Client: The target is the bacterial UPF0235 protein A3G31_00635, or possibly one domain of it.

Target sequence: MQKTLLKIKVTPRSSKNEVKELSDGVLRIRLTSPPTEGKANEHLVKFLAEIFNIKKSDIRIVSGFKSREKLVEISAKSIQIPTIKKV

My starting minibinder, 92 residues long: MSAEEIERKVRASFLAYSLITMQPIPEDLEEALRYLRRFRREFKRFMRKAFGLSPEEERIMDRLIDKYFEKIIREGSGSAERLKEAFERVFQ

Structure prediction before any mutation:
């Protein structure tokens, strides 16, 4: 099992959820959430799960719970393969 | 965004996406090829969901990603080991 640490900078109160920039090991992410830490953290985990196609349980905020700068751990076991075979 | 900006995002995102999601490429050539085709599909999906691309921007991105993976497959056609080497080279 592999664990990856991501440095993430969050901008809340945006018009949409999106990655603004990805450089130097930092993900700059815009979220629609208000800046309240509980809601922003919930939105972040949901967005990361969606874009990386992984479970929310694979994502853990390690530090920066009250900060726009966060350290996030992703535990990737394997890529889940959708069933695409048609008979 | 311009085609040049899309290409920069594709290259930067590929490196980061690979670090987060990539599993060891299978030792068997046919399995390695199937894995890489799946990886390409999922990377395209990531790009579409992460960056909010317009339909035209998505088409440009799709062509660029296909071009890079065709190069990987062409250069690595002999073995899974060659595919691994080509994969590492193409995005440098």
């Amino acid at each position: 099992m592999q664990k990856t640490l991501l440095k993430i900078k969050v901008t809340p109160r945006s018009s949409k959820n999106e990655v603004k920039e990805l450089s130097d090991g930092v993900l700059r992410i815009r979220l629609t959430s208000p800046p309240t830490e509980g809601k922003a953290n919930e939105h972040l985990v949901k967005f990361l799960a969606e874009i990386f196609n992984i479970k929310k349980s694979d994502i853990r905020i390690v530090s920066g719970f009250k900060s726009r700068e966060k350290l996030v751990e992703i535990s990737a076991k394997s890529i889940q393969i959708p069933t695409i075979k048609k008979v | 965004m311009s085609a040049e900006e899309i290409e920069r995002k594709v290259r930067a995102s590929f490196l980061a996406y690979s670090l987060i999601t990539m599993q060891p490429i299978p030792e068997d050539l046919e399995e390695a090829l199937r894995y890489l085709r799946r990886f390409r599909r999922e990377f395209k999906r990531f790009m579409r969901k992460a960056f909010g691309l317009s339909p035209e921007e998505e088409r440009i991105m799709d062509r660029l990603i296909d071009k890079y993976f065709e190069k990987i497959i062409r250069e690595g056609s002999g073995s899974a080991e060659r595919l691994k080497e080509a994969f590492e080279r193409v995005f440098q």

Where does it sit?

Consultant: It lies across the target's strands around Val19 and Leu22, the helix bearing Ile51 and Phe52, and the tail around Ser78. The structures are computed, and every change in binding is a model's prediction about the interface, not a measurement.

Client: What does the binder swap Gln23→Arg do?

Consultant: The predicted effect is neutral. Gln23, in a loop, rests against target Ser78, while arginine only grazes target Ile79. The starting design remains the parent sequence.

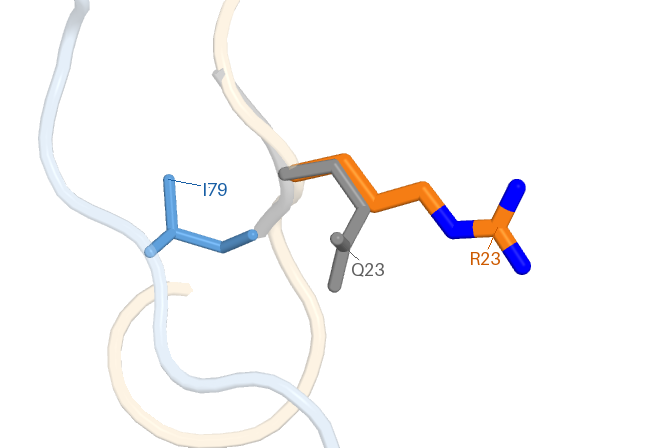
Gln23→Arg near target Ile79, with the old side chain gray, the new one orange and target residues blue. Dashes in these pictures mark polar contacts in a single prediction; the description keeps to bonds found in a majority of the models.

Client: And Phe51→Tyr/Gly52→Ser?

Consultant: The predicted effect is strongly positive, making this the parent sequence. Both aromatic rings at loop position 51 lie against target Val19. Gly52 hardly reaches target Lys16, whereas serine hydrogen-bonds to it and to target Glu18. Binder Arg45 loses its packing with target Asn53. The serine hydroxyl plausibly suits this charged patch, but the swaps come together, so neither gets sole credit.

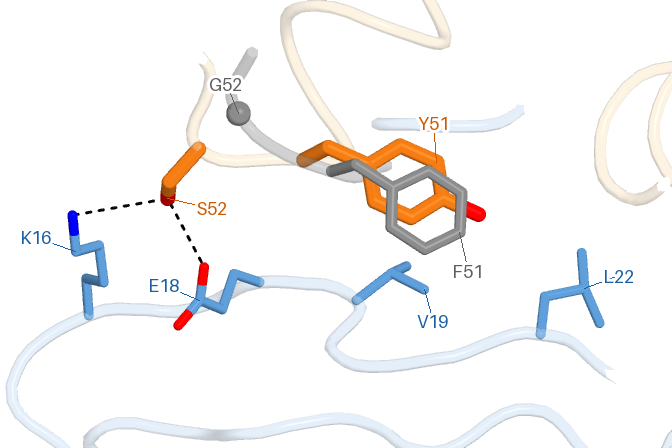
Phe51→Tyr/Gly52→Ser with target Lys16, Glu18, Val19 and Leu22.

Client: What about Met22→Gly?

Consultant: Its predicted effect is negative. In this loop, Met22 makes backbone hydrogen bonds with target Ser78 and Ile79, while glycine keeps no lasting contact. Its flexibility may loosen that pairing.

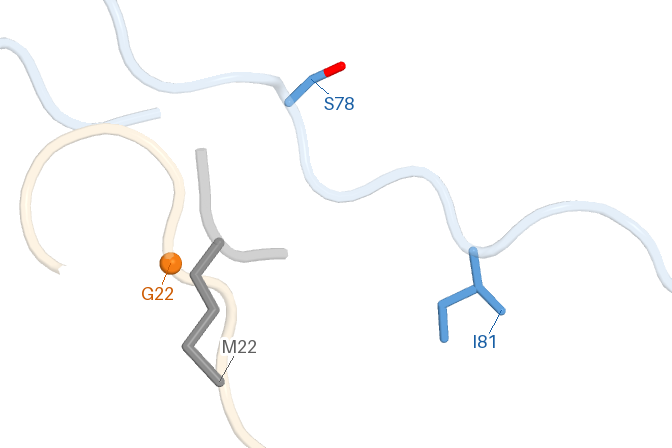
Met22→Gly with target Ser78 and Ile81.

Client: Ala12→Arg, in the first helix?

Consultant: A large negative effect is predicted. Alanine and arginine both nestle against target Leu22, so the contacts don't explain the drop.

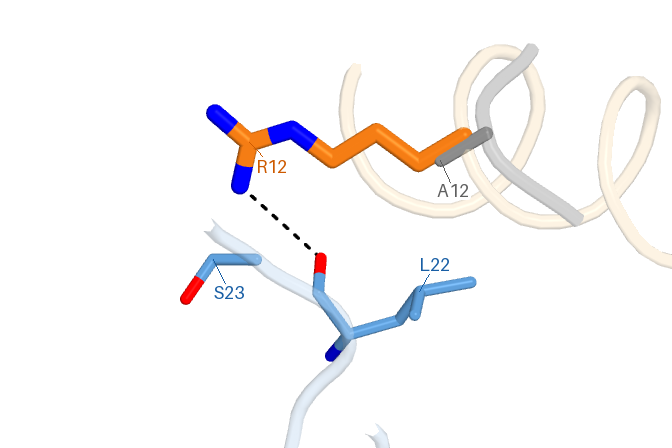
Ala12→Arg beside target Leu22 and Ser23.

Client: How does Lys9→Tyr fare?

Consultant: The predicted effect is negative. From the first helix, Lys9 hydrogen-bonds to the backbone of target Lys20 and forms a salt bridge with target Glu21. Tyrosine merely brushes Lys20, suggesting that the charged amine matters.

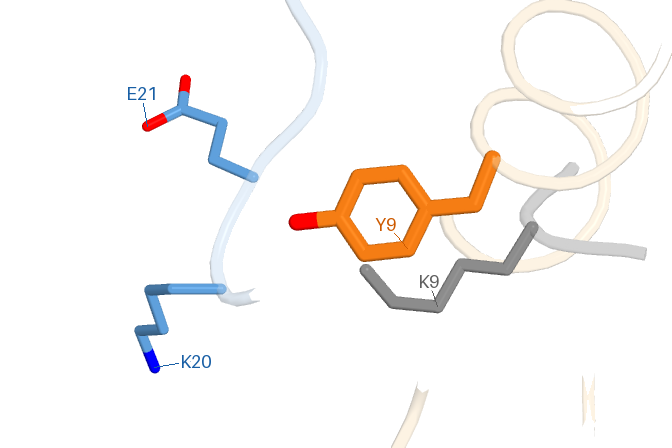
Lys9→Tyr with target Lys20 and Glu21.

Client: Suppose the design has Ala12→Arg/Leu19→Ala.

Consultant: The prediction is for a negative effect. Arg12 only skims target Leu22 and its neighbors. Leu19, also in the first helix, has a backbone hydrogen bond to target Ser78 and leans on target Lys86; alanine loses both. The binder shifts, with its Glu42 and Arg45 gaining hydrogen bonds, so the cause is hard to assign.

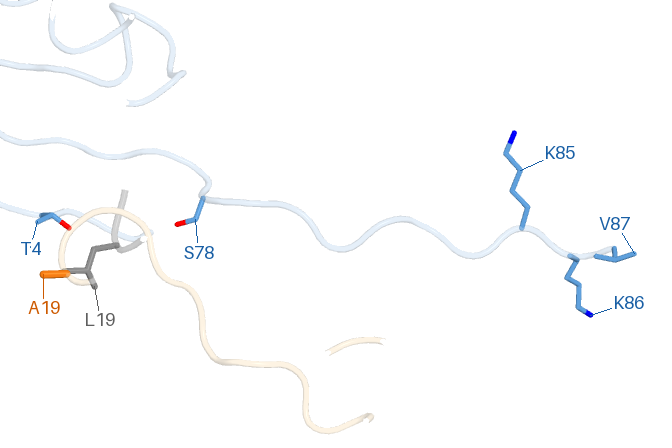
Leu19→Ala with target Thr4, Ser78 and Lys86.

Client: What happens with Ala16→Leu?

Consultant: This has a positive predicted effect and becomes the parent sequence. Ala16, in the first helix, scarcely reaches target Leu22 and Val87, but leucine settles against target Leu22 and Phe52. The larger nonpolar side chain probably fills spare room between them, outweighing binder Ile20's lost contact with target Leu6.

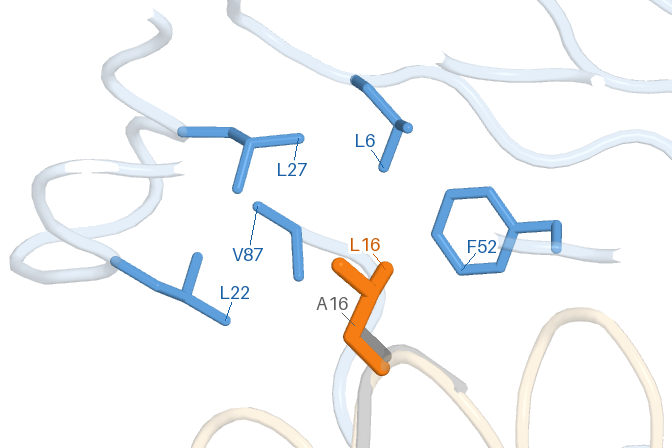
Ala16→Leu among target Leu6, Leu22, Leu27 and Phe52.

Client: And Ala12→Arg/Ser18→Met on that parent sequence?

Consultant: The predicted effect is neutral. Arg12 keeps alanine's contact with target Leu22 and adds a hydrogen bond to its backbone. Nearby in the helix, methionine, like serine, just grazes target Ser78 and Ile84. Neither swap is kept.

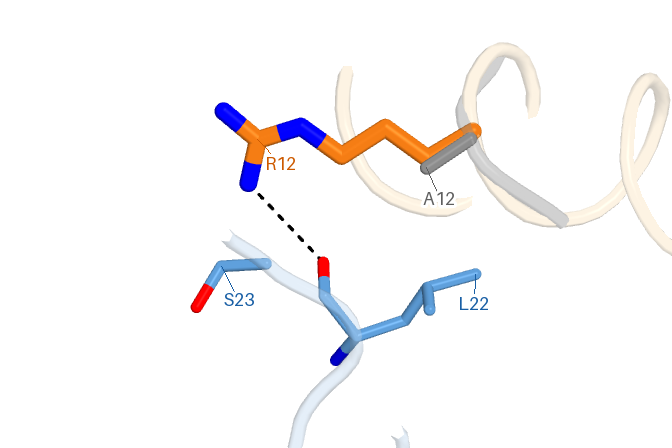
Ala12→Arg with target Leu22 and Ser23.

Client: Leu19→Ala/Lys84→Met?

Consultant: Little effect is predicted. Alanine gives up Leu19's packing with target Thr4 and its hydrogen bond to target Ser78. In the fourth helix, Met84 reaches target Ile81, where lysine has no stable contact. Loss and gain may cancel, or both may be minor.

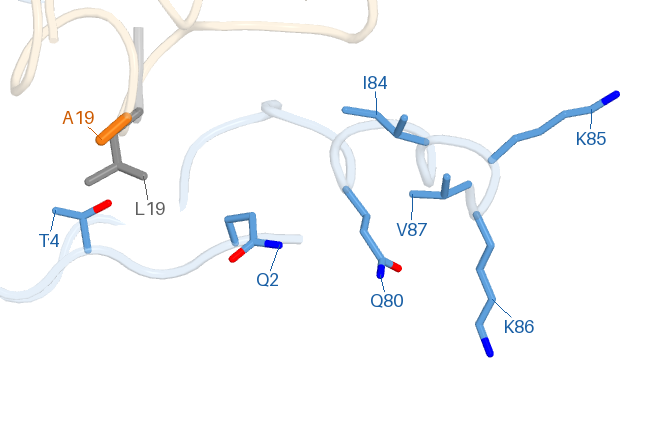
Leu19→Ala with target Gln2, Thr4 and Ile84.

Client: What about Leu19→Ala/Ile73→Val?

Consultant: Again the predicted effect is neutral. The binder repositions, and Ala19 makes a backbone hydrogen bond to target Gln2 in place of leucine's contacts. Position 73, in the third helix, stays clear of the target. Binder Ile20 and Gln23 gain contacts while Pro24 loses its own, so the interface seems able to adjust.

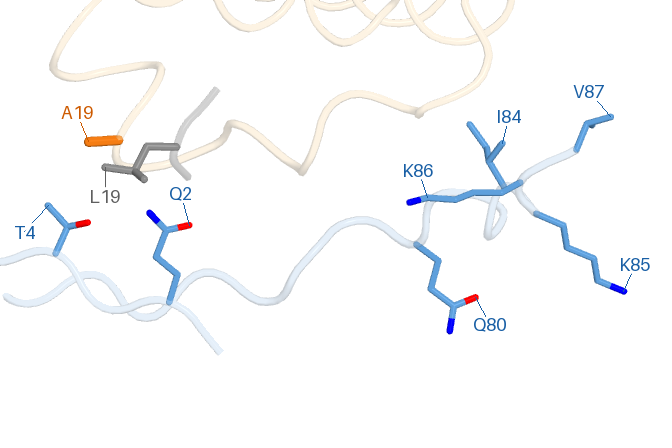
Leu19→Ala near target Gln2, Thr4 and Gln80.

Client: How does Glu88→Leu do?

Consultant: No real effect is predicted. This fourth-helix position trades target Pro82 for Ile81, while binder Met22 and Phe91 pick up target Ile79 and Ile84. More nonpolar contact with the tail brings no evident benefit.

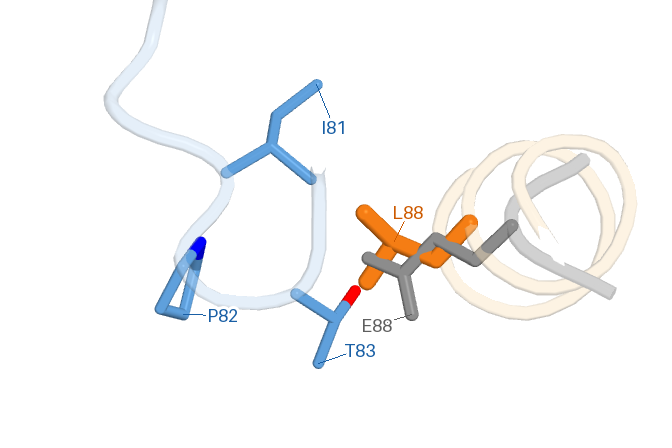
Glu88→Leu with target Ile81, Pro82 and Thr83.

Client: And Gln23→Arg/Glu88→Leu together?

Consultant: Their predicted effect is neutral too. Both residues at 23 only skim target Ser78, and Leu88 now lies against target Thr83 and Ile84. Its changing partners suggest a pliable tail.

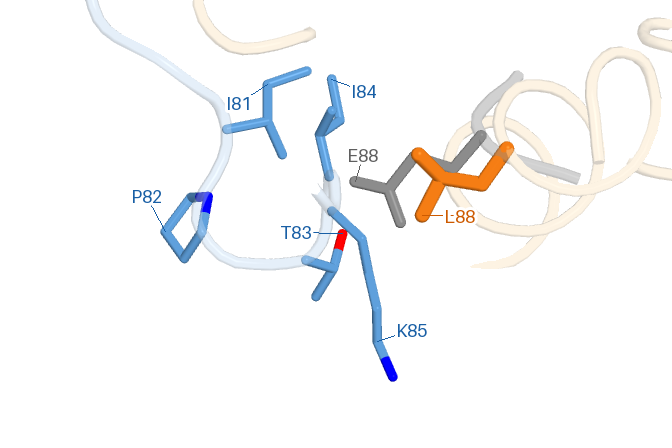
Glu88→Leu beside target Ile81, Pro82, Thr83 and Ile84.

Client: What of Phe46→Tyr/Ala50→Ile, in the second helix?

Consultant: The predicted effect is sharply negative. In the parent sequence, Phe46 sits against target Ile51 and Phe52, while Ala50 touches target Val19 and Ile51 and shares a backbone hydrogen bond with Val19. This design has no reliable placement, so its contacts are uncertain. An added hydroxyl or a branched side chain could disturb that close fit.

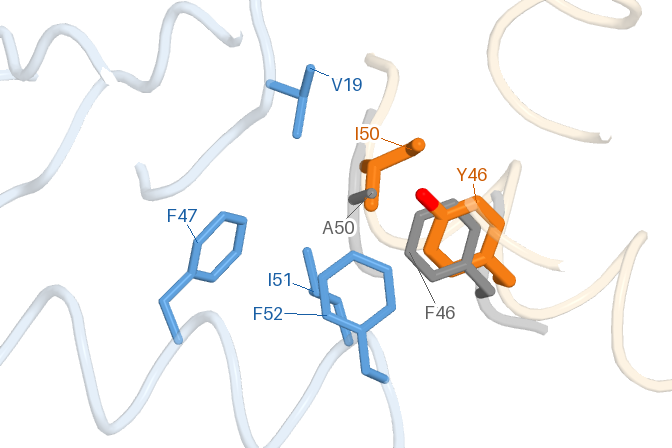
Phe46→Tyr/Ala50→Ile with target Val19, Phe47, Ile51 and Phe52.

Client: And Phe46→Tyr/Ser52→Gly?

Consultant: Here too the predicted effect is strongly negative. Tyrosine keeps phenylalanine's contacts with target Ile51 and Phe52, but glycine loses serine's hydrogen bond to target Glu18. That loss, a hydroxyl in nonpolar surroundings, or both could be responsible.

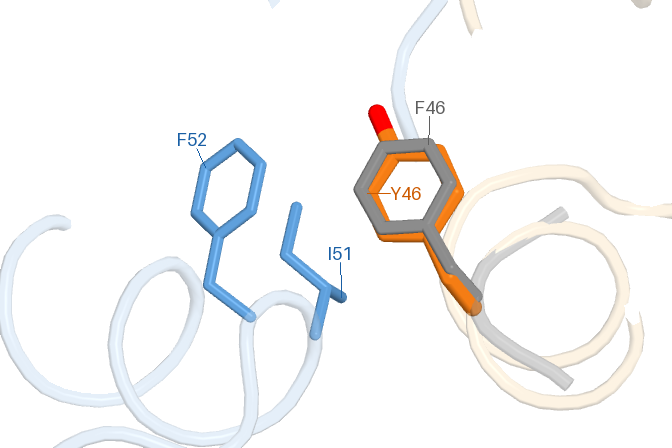
Phe46→Tyr against target Ile51 and Phe52.

Client: Ala3→Glu?

Consultant: A neutral effect is predicted. At the start of the first helix, neither residue engages the target, so the new charge likely has no partner there.

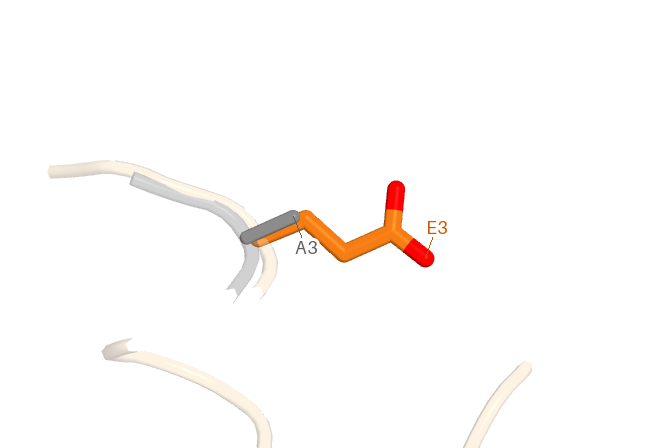
Ala3→Glu, with no target residue close enough to draw.

Client: How about Tyr17→Thr/Ile20→Trp?

Consultant: The predicted effect is markedly negative. Threonine loses Tyr17's contact with target Phe52. Tryptophan keeps Ile20's contact with that ring but exchanges target Ile74 for Ile79. The binder shifts and finds other contacts, apparently without making up the loss. Shrinking one first-helix side chain while enlarging another probably spoils the fit around Phe52, though their shares can't be separated.

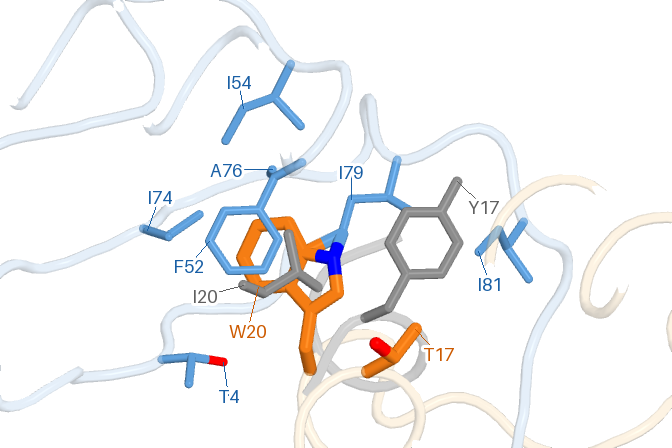
Tyr17→Thr/Ile20→Trp with target Phe52, Ile74 and Ile79.

Client: What does Ala12→Arg do alone on the current parent sequence?

Consultant: Its predicted effect is now neutral. Arginine lies against target Leu22 and hydrogen-bonds to its backbone, and binder Glu5 no longer sits near the like-charged target Glu21. Since the parent sequence has changed only at position 16 since the earlier drop, Leu16 may help accommodate the arginine.

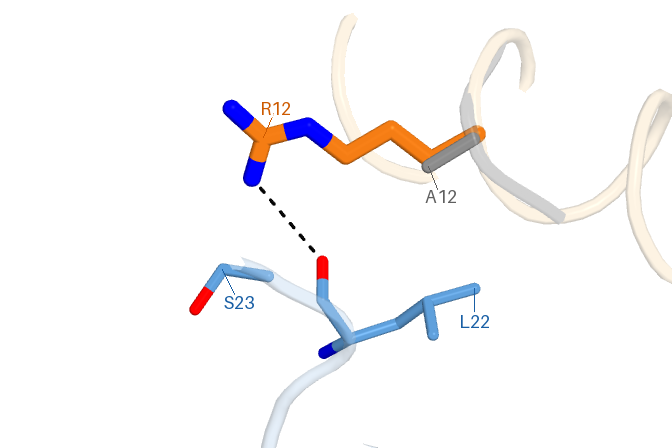
Ala12→Arg next to target Leu22 and Ser23.

Client: And Pro24→Val?

Consultant: The predicted effect is negligible. Valine loses this loop proline's contact with target Ile79 and the binder shifts, so that contact appears dispensable.

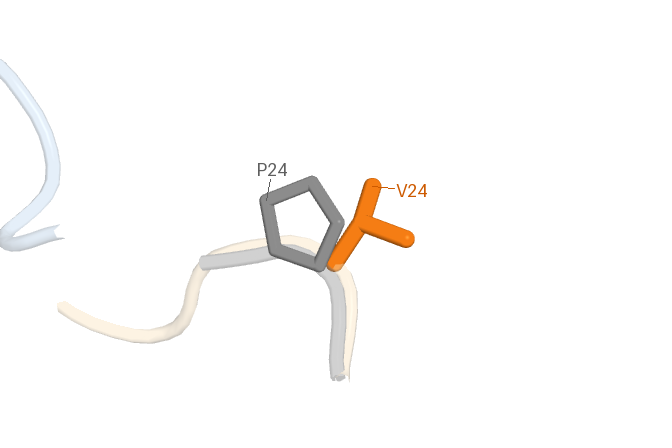
Pro24→Val, with no target residue near enough to draw.

Client: Which design is best overall?

Consultant: The one carrying Ala16→Leu/Phe51→Tyr/Gly52→Ser. Relative to the start, the predicted effect is strongly positive, and the interface is modelled with confidence.

Its sequence: MSAEEIERKVRASFLLYSLITMQPIPEDLEEALRYLRRFRREFKRFMRKAYSLSPEEERIMDRLIDKYFEKIIREGSGSAERLKEAFERVFQ

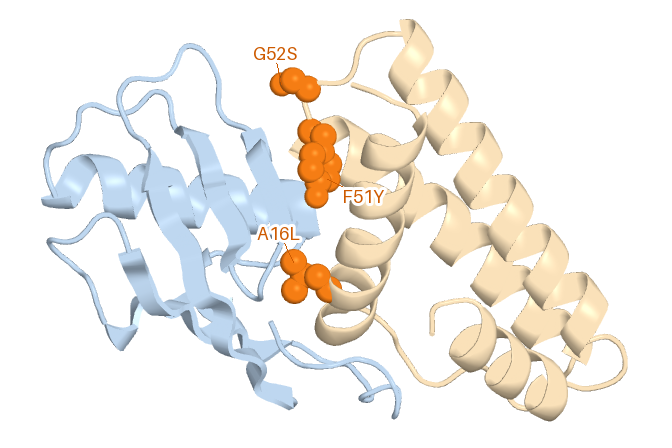
The final complex, with the target pale blue, the binder pale orange and side chains that differ from the start as orange spheres.

Client: So what does this target want from a binder?

Consultant: The predictions favor a close nonpolar fit over target Val19, Leu22, Ile51 and Phe52. On the binder, that means leucine at 16, aromatic rings at 17, 46 and 51, isoleucine at 20 and a small residue at 50, though of these only position 16 is varied alone. At the edge, they favor binder Lys9 facing target Lys20 and Glu21, and binder Ser52, accompanied by Tyr51, offering a hydroxyl to target Glu18.

Binder positions 3, 23, 24 and 88 tolerate the swaps tried but gain nothing. The predictions argue against tyrosine at 9, glycine at 22, arginine at 12 while 16 is alanine, and the paired swaps that disturb binder positions 17 and 20, or 46 along with 50 or 52.